# Side-chain swaps in a minibinder for a DUF4830 protein

The target is a DUF4830 domain-containing protein from Bacillales.

Target sequence: MKGYFFLFLTISLILAGCSSDVKKEIAKKHEEYLSSSGWHVESKTSDEIKTINYYPESLESLKIAGLDLEPYQGKEVKIITYLLKEGQTNGDKMSASIYEMDNEIIGGHGILENWSPGLFSLEDRKRLIEEGITQP

Starting binder sequence: SKEEDLETLEKIKKLIDEKEEKYKKDEKKMRVVLFHEKRYSIFKSKFKSGKPIFRSLMKRFLEVLESN

The two are predicted to dock like this:
Amino acid sequence: MKGYFFLFLTISLILAGCSSDVKKEIAKKHEEYLSSSGWHVESKTSDEIKTINYYPESLESLKIAGLDLEPYQGKEVKIITYLLKEGQTNGDKMSASIYEMDNEIIGGHGILENWSPGLFSLEDRKRLIEEGITQP
Amino acid sequence: SKEEDLETLEKIKKLIDEKEEKYKKDEKKMRVVLFHEKRYSIFKSKFKSGKPIFRSLMKRFLEVLESN
Repeated sequence: MKGYFFLFLTISLILAGCSSDVKKEIAKKHEEYLSSSGWHVESKTSDEIKTINYYPESLESLKIAGLDLEPYQGKEVKIITYLLKEGQTNGDKMSASIYEMDNEIIGGHGILENWSPGLFSLEDRKRLIEEGITQP
Repeated sequence: SKEEDLETLEKIKKLIDEKEEKYKKDEKKMRVVLFHEKRYSIFKSKFKSGKPIFRSLMKRFLEVLESN
């Protein structure tokens, strides 16, 4: 057990170097994806791997937010959530979740802190500004 | 405007009623209809109480209903 611990630490140091380069490229890809709709990353807040297994009503809620996950039922995806630089007019936060399968972005949606319903389409920035929800 | 929001809510309710009749024997689709009814009720309550309506979400909701 101790030998595997030292070997694991050695491998982790090497992988941390390679992992840093991969993380930089992944972060750039996500920043470009979000910036294409006018959103800018402040920081990463969570990162998880999940097998898609949503009830029909949850799938519909995501579909209304611009993300159709029905084709991905039963499949493993990676979900990365970012705090956005853009905020709500009242100072509340805005976030975005990006969904990946096989290292390809399959879509995403926004999250409005303290709203119900609070999921939004990343394509709605202009309308959110016009409605006085999102700062310009 | 309040008039545009009311028109949108009325279109949403009409489409939900149509889907309710169309899918009343389809359990999976009927669960989605019931979700739509719940979401409609939230927007209607905010409209009646004078609380802010999230118009972008409401318009996206209508678009999804129309795309079926």

All structures and binding outcomes here are computed, and none has been tested by experiment.

## Phenylalanine 43 to histidine

Problem: Is swapping phenylalanine 43 to histidine likely to make the binder stickier toward the target?

Solution: No, it is predicted to be less sticky. Phe43, in the binder's second helix, only grazes target Pro117, and the histidine candidate has no reliable placement. So faint a contact hardly explains the loss.

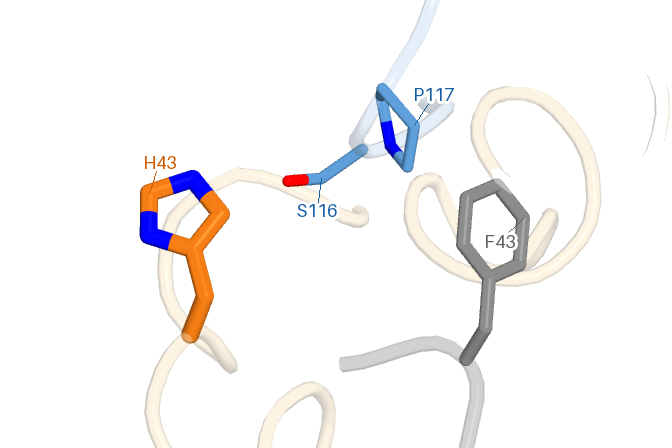
Phenylalanine 43 to histidine, overlaid on the earlier pose near target Ser116 and Pro117, with the old side chain gray, the new one orange and target residues blue. Throughout, dashed lines are the polar contacts of just the one model drawn; the text counts only contacts that most of the models share.

## Phenylalanine 54 to tyrosine

Problem: Does changing binder phenylalanine 54 to tyrosine give stronger or weaker predicted binding than the current lead?

Solution: Stronger, by prediction, and this candidate becomes the current lead. In the binder's loop, Phe54 lies against target Leu112, Trp115, Phe120, Leu128 and Ile133. Tyrosine keeps these neighbors and adds hydrogen bonds to target Asp124 and the Ser121 backbone. Satisfying those polar groups probably outweighs the contacts binder Phe35 loses with target Glu60 and Ser61.

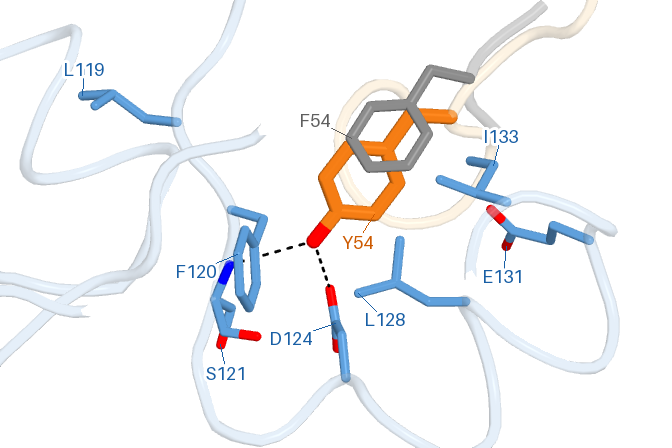
Phenylalanine 54 to tyrosine, among target Phe120, Ser121, Asp124, Leu128 and Ile133.

## Leucine 57 to phenylalanine

Problem: Could swapping binder leucine 57 to phenylalanine boost predicted binding?

Solution: No, it is predicted to reduce binding sharply. Leu57, in the binder's third helix, nestles against target Ile64 and Pro117. With phenylalanine, no dependable complex emerges. The ring is also nonpolar, but may be too bulky for this spot.

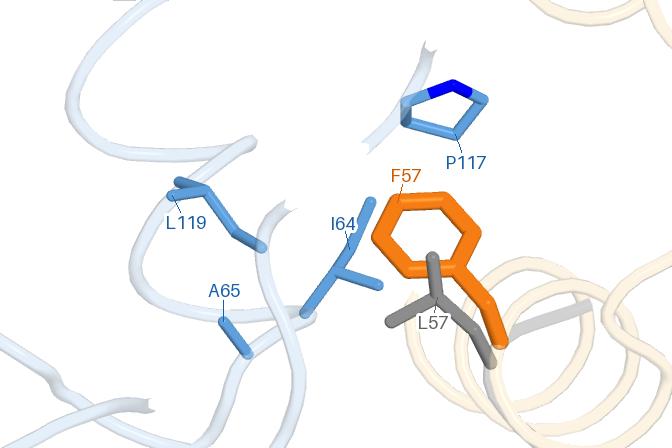
Leucine 57 to phenylalanine, near target Ile64, Ala65, Pro117 and Leu119.

## Arginine 60 to histidine

Problem: Is the binder likely to grip more tightly with arginine 60 changed to histidine?

Solution: No, it is expected to grip far less tightly. From the binder's third helix, Arg60 touches target Ile64 and forms a salt bridge with Asp124, despite the nearby positive Arg127. The histidine candidate cannot be placed with confidence. Shorter and mostly uncharged, histidine probably cannot replace that bridge.

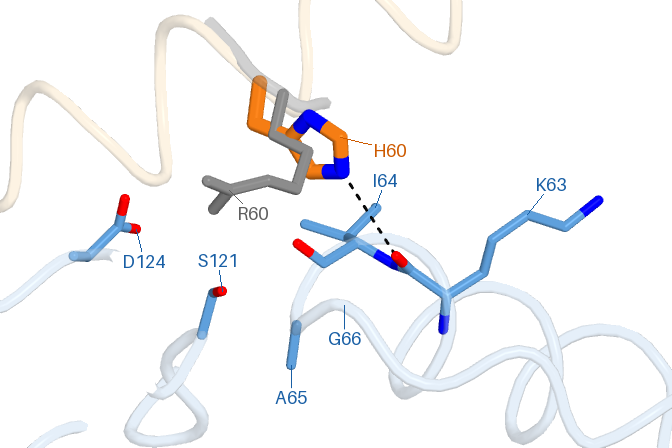
Arginine 60 to histidine, near target Ile64, Ser121 and Asp124.

## Phenylalanine 61 to valine

Problem: With phenylalanine 61 changed to valine, is the binder predicted to be stronger or weaker than the current lead?

Solution: Much weaker, by prediction. Phe61, in the binder's third helix, rests on target Ile64, while valine leaves the binding position uncertain. The smaller side chain may cover too little of this nonpolar residue.

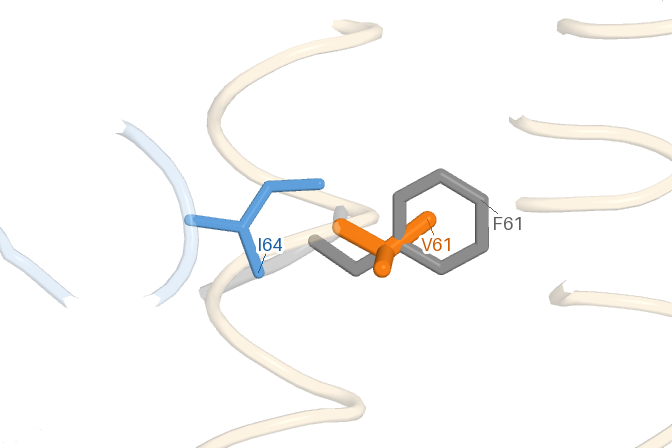
Phenylalanine 61 to valine, overlaid on the earlier pose beside target Ile64.

## Phenylalanine 35 to leucine

Problem: Could changing binder phenylalanine 35 to leucine raise computed affinity?

Solution: No, computed affinity falls steeply. Phe35, in the binder's second helix, leans on target Glu57, and the leucine candidate finds no convincing fit. A flat ring may suit this helical surface better, though that one contact hardly accounts for so large a drop.

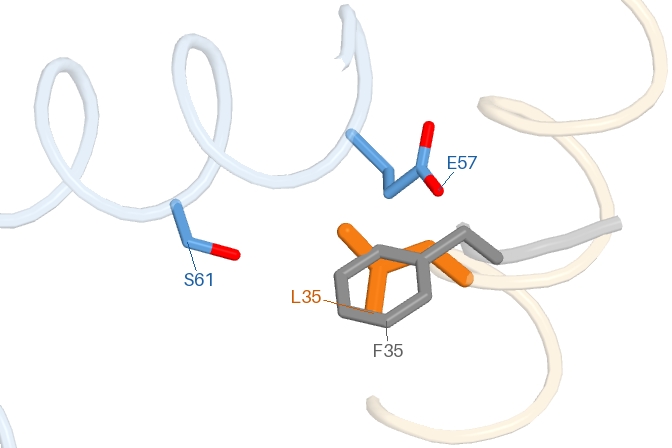
Phenylalanine 35 to leucine, near target Glu57 and Ser61.

## Leucine 57 to proline

Problem: Is swapping leucine 57 to proline likely to make the binder stickier?

Solution: No, it is predicted to be far less sticky. Leucine's contacts with target Ile64 and Pro117 give way to an unreliable model. Proline probably lacks the reach to fill this space and may also distort the binder's third helix.

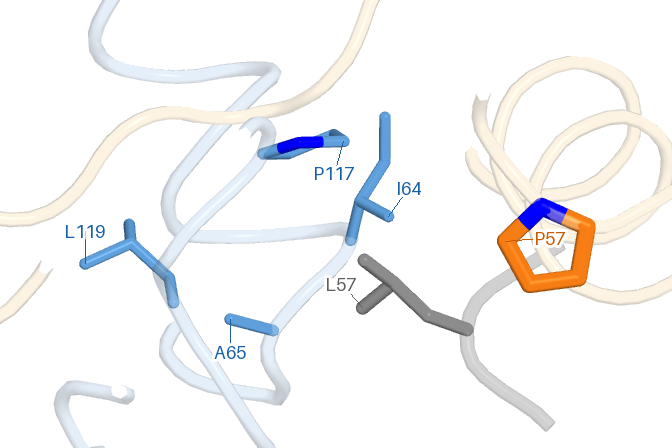
Leucine 57 to proline, overlaid on the earlier pose near target Ile64 and Pro117.

## Phenylalanine 61 to leucine

Problem: Is changing binder phenylalanine 61 to leucine expected to strengthen or weaken binding relative to the current lead?

Solution: It is expected to weaken it greatly. As with valine, the ring's contact with target Ile64 goes and no trustworthy arrangement replaces it. Being nonpolar seems insufficient here, and the ring's size or shape probably matters.

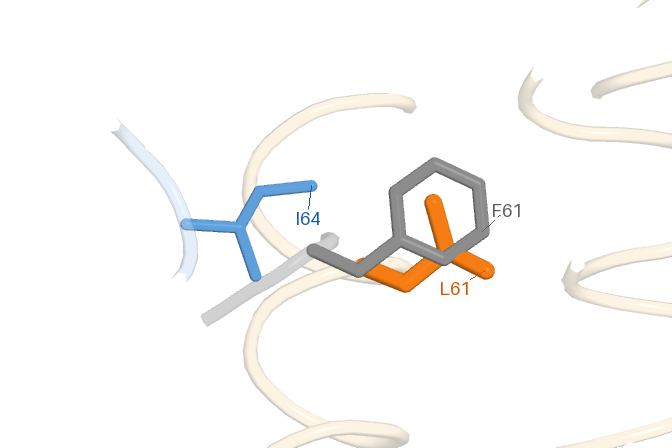
Phenylalanine 61 to leucine, beside target Ile64.

## Arginine 39 to leucine

Problem: Could swapping binder arginine 39 to leucine boost modelled binding?

Solution: Yes, it is predicted to, and this candidate becomes the current lead, keeping Tyr54. Arg39, in the binder's second helix, hydrogen bonds to target Ser61 and touches Ile64, whereas leucine meets Pro117.

Binder Phe35 regains target Glu60 and Ser61, and binder His36 gains a hydrogen bond to that glutamate, although Tyr54 loses its bonds to target Ser121 and Asp124. Removing a long, charged side chain may let the helix settle better.

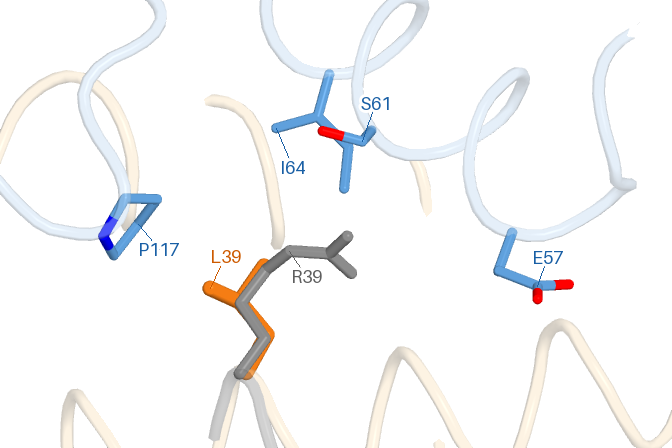
Arginine 39 to leucine, near target Ser61, Ile64 and Pro117.

## Histidine 36 to glutamate

Problem: Is the binder likely to hold on better with histidine 36 changed to glutamate?

Solution: No, its predicted hold is far worse. His36, in the binder's second helix, lies against target Glu60 and hydrogen bonds to it. The glutamate candidate has no credible placement, plausibly because a bonding partner becomes a repelling negative charge.

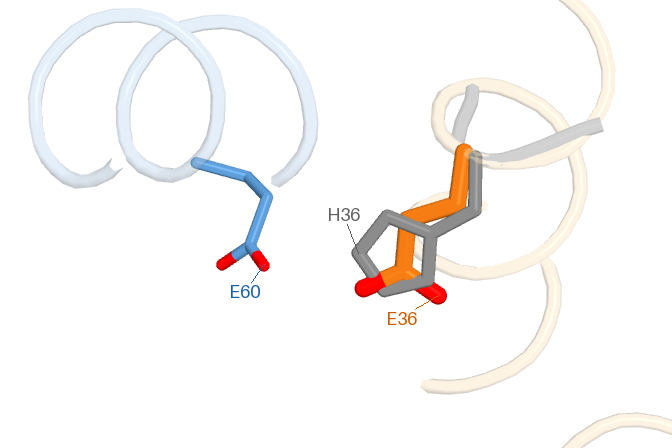
Histidine 36 to glutamate, overlaid on the earlier pose beside target Glu60.

## Tyrosine 54 to asparagine

Problem: Does changing binder tyrosine 54 to asparagine give stronger or weaker predicted binding than the current lead?

Solution: Much stronger, by prediction, so Asn54 joins Leu39 in the current lead. Tyrosine touches target Leu112, Trp115, Leu119, Phe120, Leu128 and Ile133, and hydrogen bonds to the Leu119 backbone. Asparagine rests only on Trp115 but bonds to the backbone of both Pro117 and Leu119.

Binder Phe43 and Pro52 gain contacts with target Pro117 and Trp115, respectively. Binder Ser56 gains a hydrogen bond to target Asp124, while it and binder Arg55 lose theirs to target Glu131. Both swaps at position 54 add hydrogen bonds, suggesting that polar pairing with the target's loop counts for more than bulk.

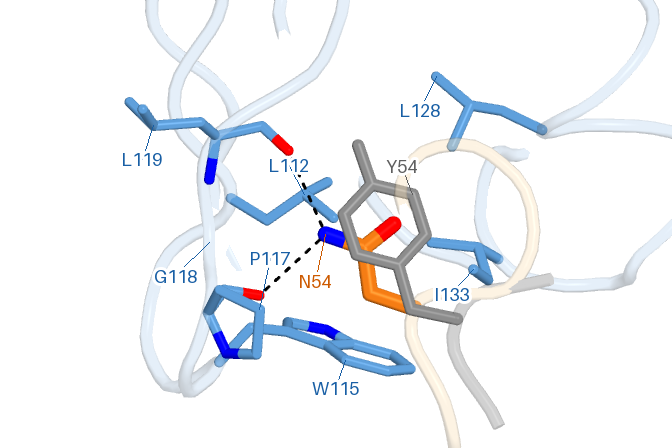
Tyrosine 54 to asparagine, near target Trp115, Pro117 and Leu119.

## Valine 32 to tyrosine

Problem: Could swapping binder valine 32 to tyrosine raise predicted affinity?

Solution: No, it is expected to lower affinity. From the binder's second helix, both side chains touch target Pro56 and Glu60, but binder Arg31 loses contact with target Tyr55. The larger ring finds no new partner and may nudge the helix out of place.

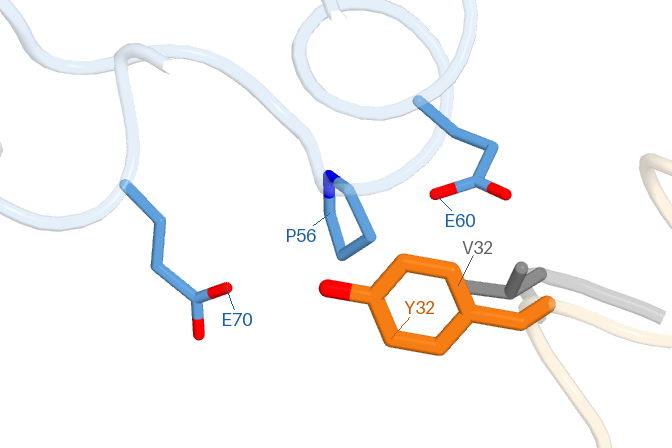
Valine 32 to tyrosine, near target Pro56, Glu60 and Glu70.

## Valine 64 to methionine

Problem: Is swapping valine 64 to methionine likely to make the binder stickier?

Solution: No, it is modelled as less sticky. Val64, in the binder's third helix, meets target Ile64. Methionine keeps that contact and also reaches target Glu60, but a flexible, nonpolar chain beside a charged group may cost more than it gains.

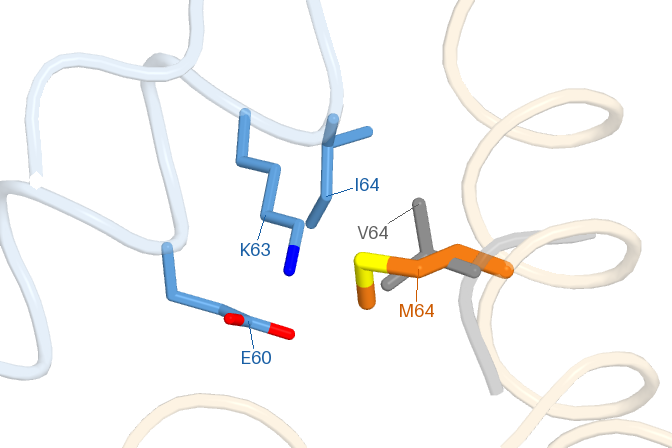
Valine 64 to methionine, near target Glu60, Lys63 and Ile64.

## Leucine 57 to glutamine

Problem: With leucine 57 changed to glutamine, is the binder predicted to be stronger or weaker than the current lead?

Solution: Far weaker, by prediction. Binder Leu57 now sits among target Ile64, Ala65, Pro117 and Leu119, and glutamine yields no dependable complex. Its polar amide is probably a poor match for these nonpolar neighbors.

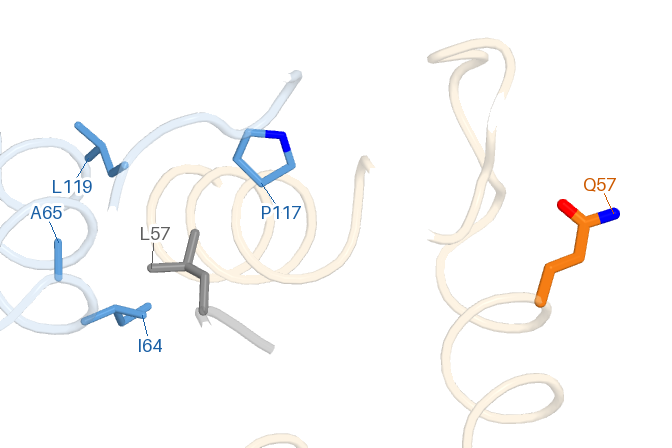
Leucine 57 to glutamine, overlaid on the earlier pose among target Ile64, Ala65, Pro117 and Leu119.

## Leucine 57 to lysine

Problem: Could changing binder leucine 57 to lysine boost computed binding?

Solution: No, it is predicted to reduce binding severely, and the candidate's placement is uncertain. Lysine would bring a charge into the nonpolar pocket that leucine fills. Together, the swaps here suggest a need for both leucine's shape and its greasy character.

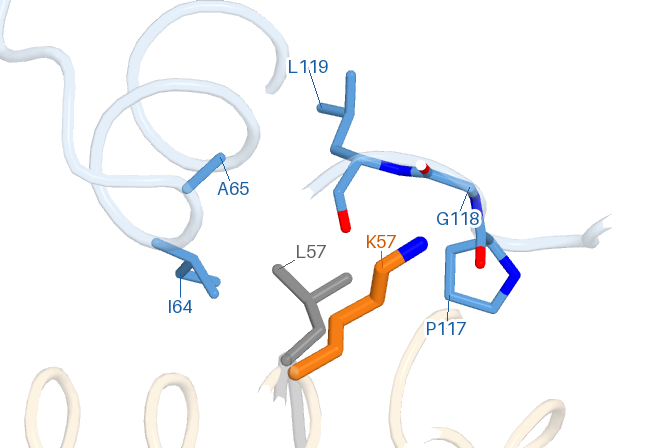
Leucine 57 to lysine, overlaid on the earlier pose among target Ile64, Ala65, Pro117 and Leu119.

## Arginine 55 to histidine

Problem: Is the binder likely to grip more tightly with arginine 55 changed to histidine?

Solution: No, its predicted grip is about unchanged, and the current lead stays. At the start of the binder's third helix, both residues touch target Glu131, and histidine adds a hydrogen bond through its own backbone. Binder Asn54 picks up target Ile133 but loses its bonds to the target backbone. These and other shifts appear to cancel.

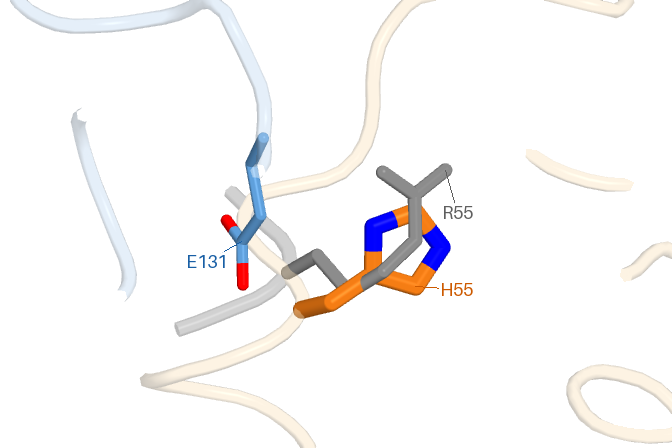
Arginine 55 to histidine, beside target Glu131.

## Lysine 46 to glutamate

Problem: Is swapping binder lysine 46 to glutamate predicted to strengthen or weaken binding relative to the current lead?

Solution: It is expected to weaken it greatly. Lys46, in the binder's second helix, hydrogen bonds to the backbone of target Ser116. Glutamate merely brushes Ser116 and Pro117, and binder Arg31 slips off target Tyr55. A carboxylate cannot donate a hydrogen bond as lysine does, which probably explains the loss.

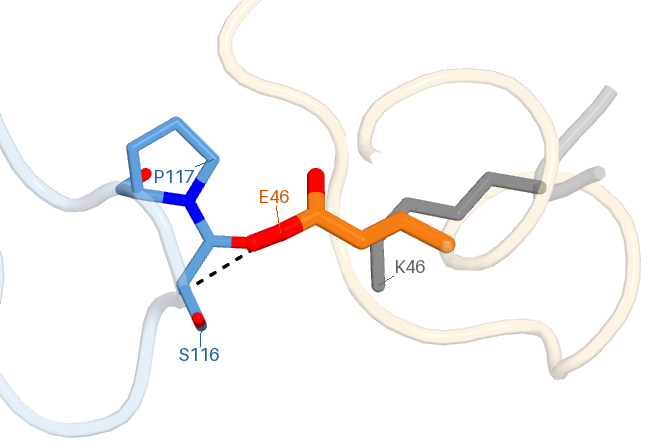
Lysine 46 to glutamate, near target Ser116 and Pro117.

## Arginine 60 to lysine

Problem: Could changing binder arginine 60 to lysine raise modelled affinity?

Solution: No, modelled affinity drops. Lysine still touches target Ile64 and Ser121 but loses arginine's hydrogen bond to Ser121 and salt bridge with Asp124. Binder Lys59 also comes near the like-charged target Arg127. Positive charge alone seems insufficient without arginine's reach and broad bonding tip.

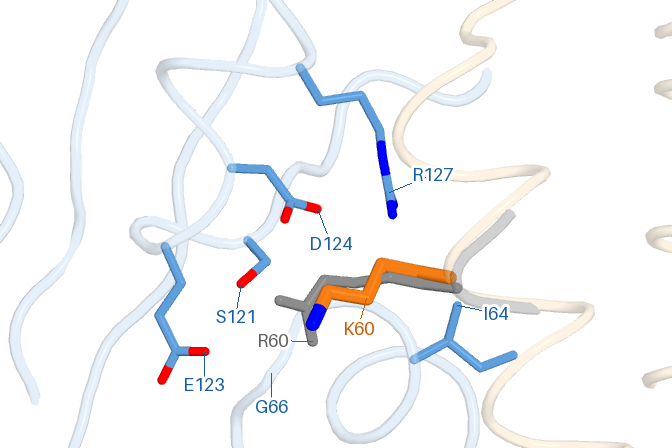
Arginine 60 to lysine, near target Ile64, Ser121, Asp124 and Arg127.

## The final design and what the target wants

The best design carries arginine 39 to leucine and phenylalanine 54 to asparagine, the latter by way of tyrosine. It is predicted to bind far better than the starting binder, with a confidently modelled interface.

Final binder sequence: SKEEDLETLEKIKKLIDEKEEKYKKDEKKMRVVLFHEKLYSIFKSKFKSGKPINRSLMKRFLEVLESN

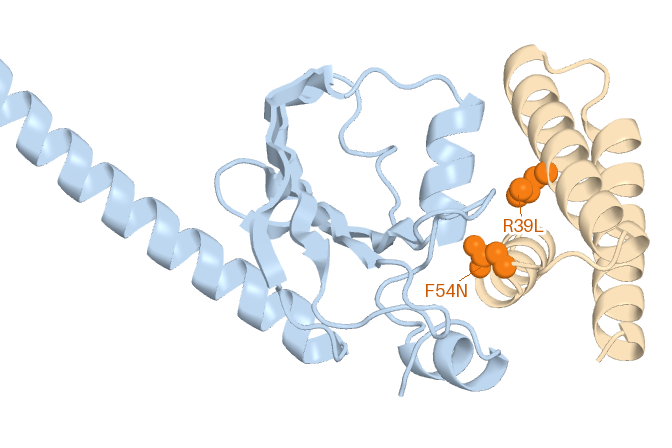
The final complex, with the target pale blue, the binder pale orange and the side chains that differ from the start as orange spheres.

The predictions favor a closely fitted nonpolar center: binder Leu57 among target Ile64, Ala65, Pro117 and Leu119, with binder Phe61 and a compact Val64 also meeting target Ile64. Along the second helix, they favor a small Val32, aromatic rings at 35 and 43, and leucine over arginine at 39.

Around that center, they favor specific polar pairs. Binder Asn54 and Lys46 bond to the backbone of the target's loop, binder His36 to target Glu60, and binder Arg60 to target Ser121 and Asp124. Binder position 55 accepts arginine or histidine.

On the binder, the predictions argue against glutamate at 36 or 46, extra bulk at 32 or 64, smaller side chains at 35, 60 or 61, and aromatic, polar, charged or proline replacements for Leu57.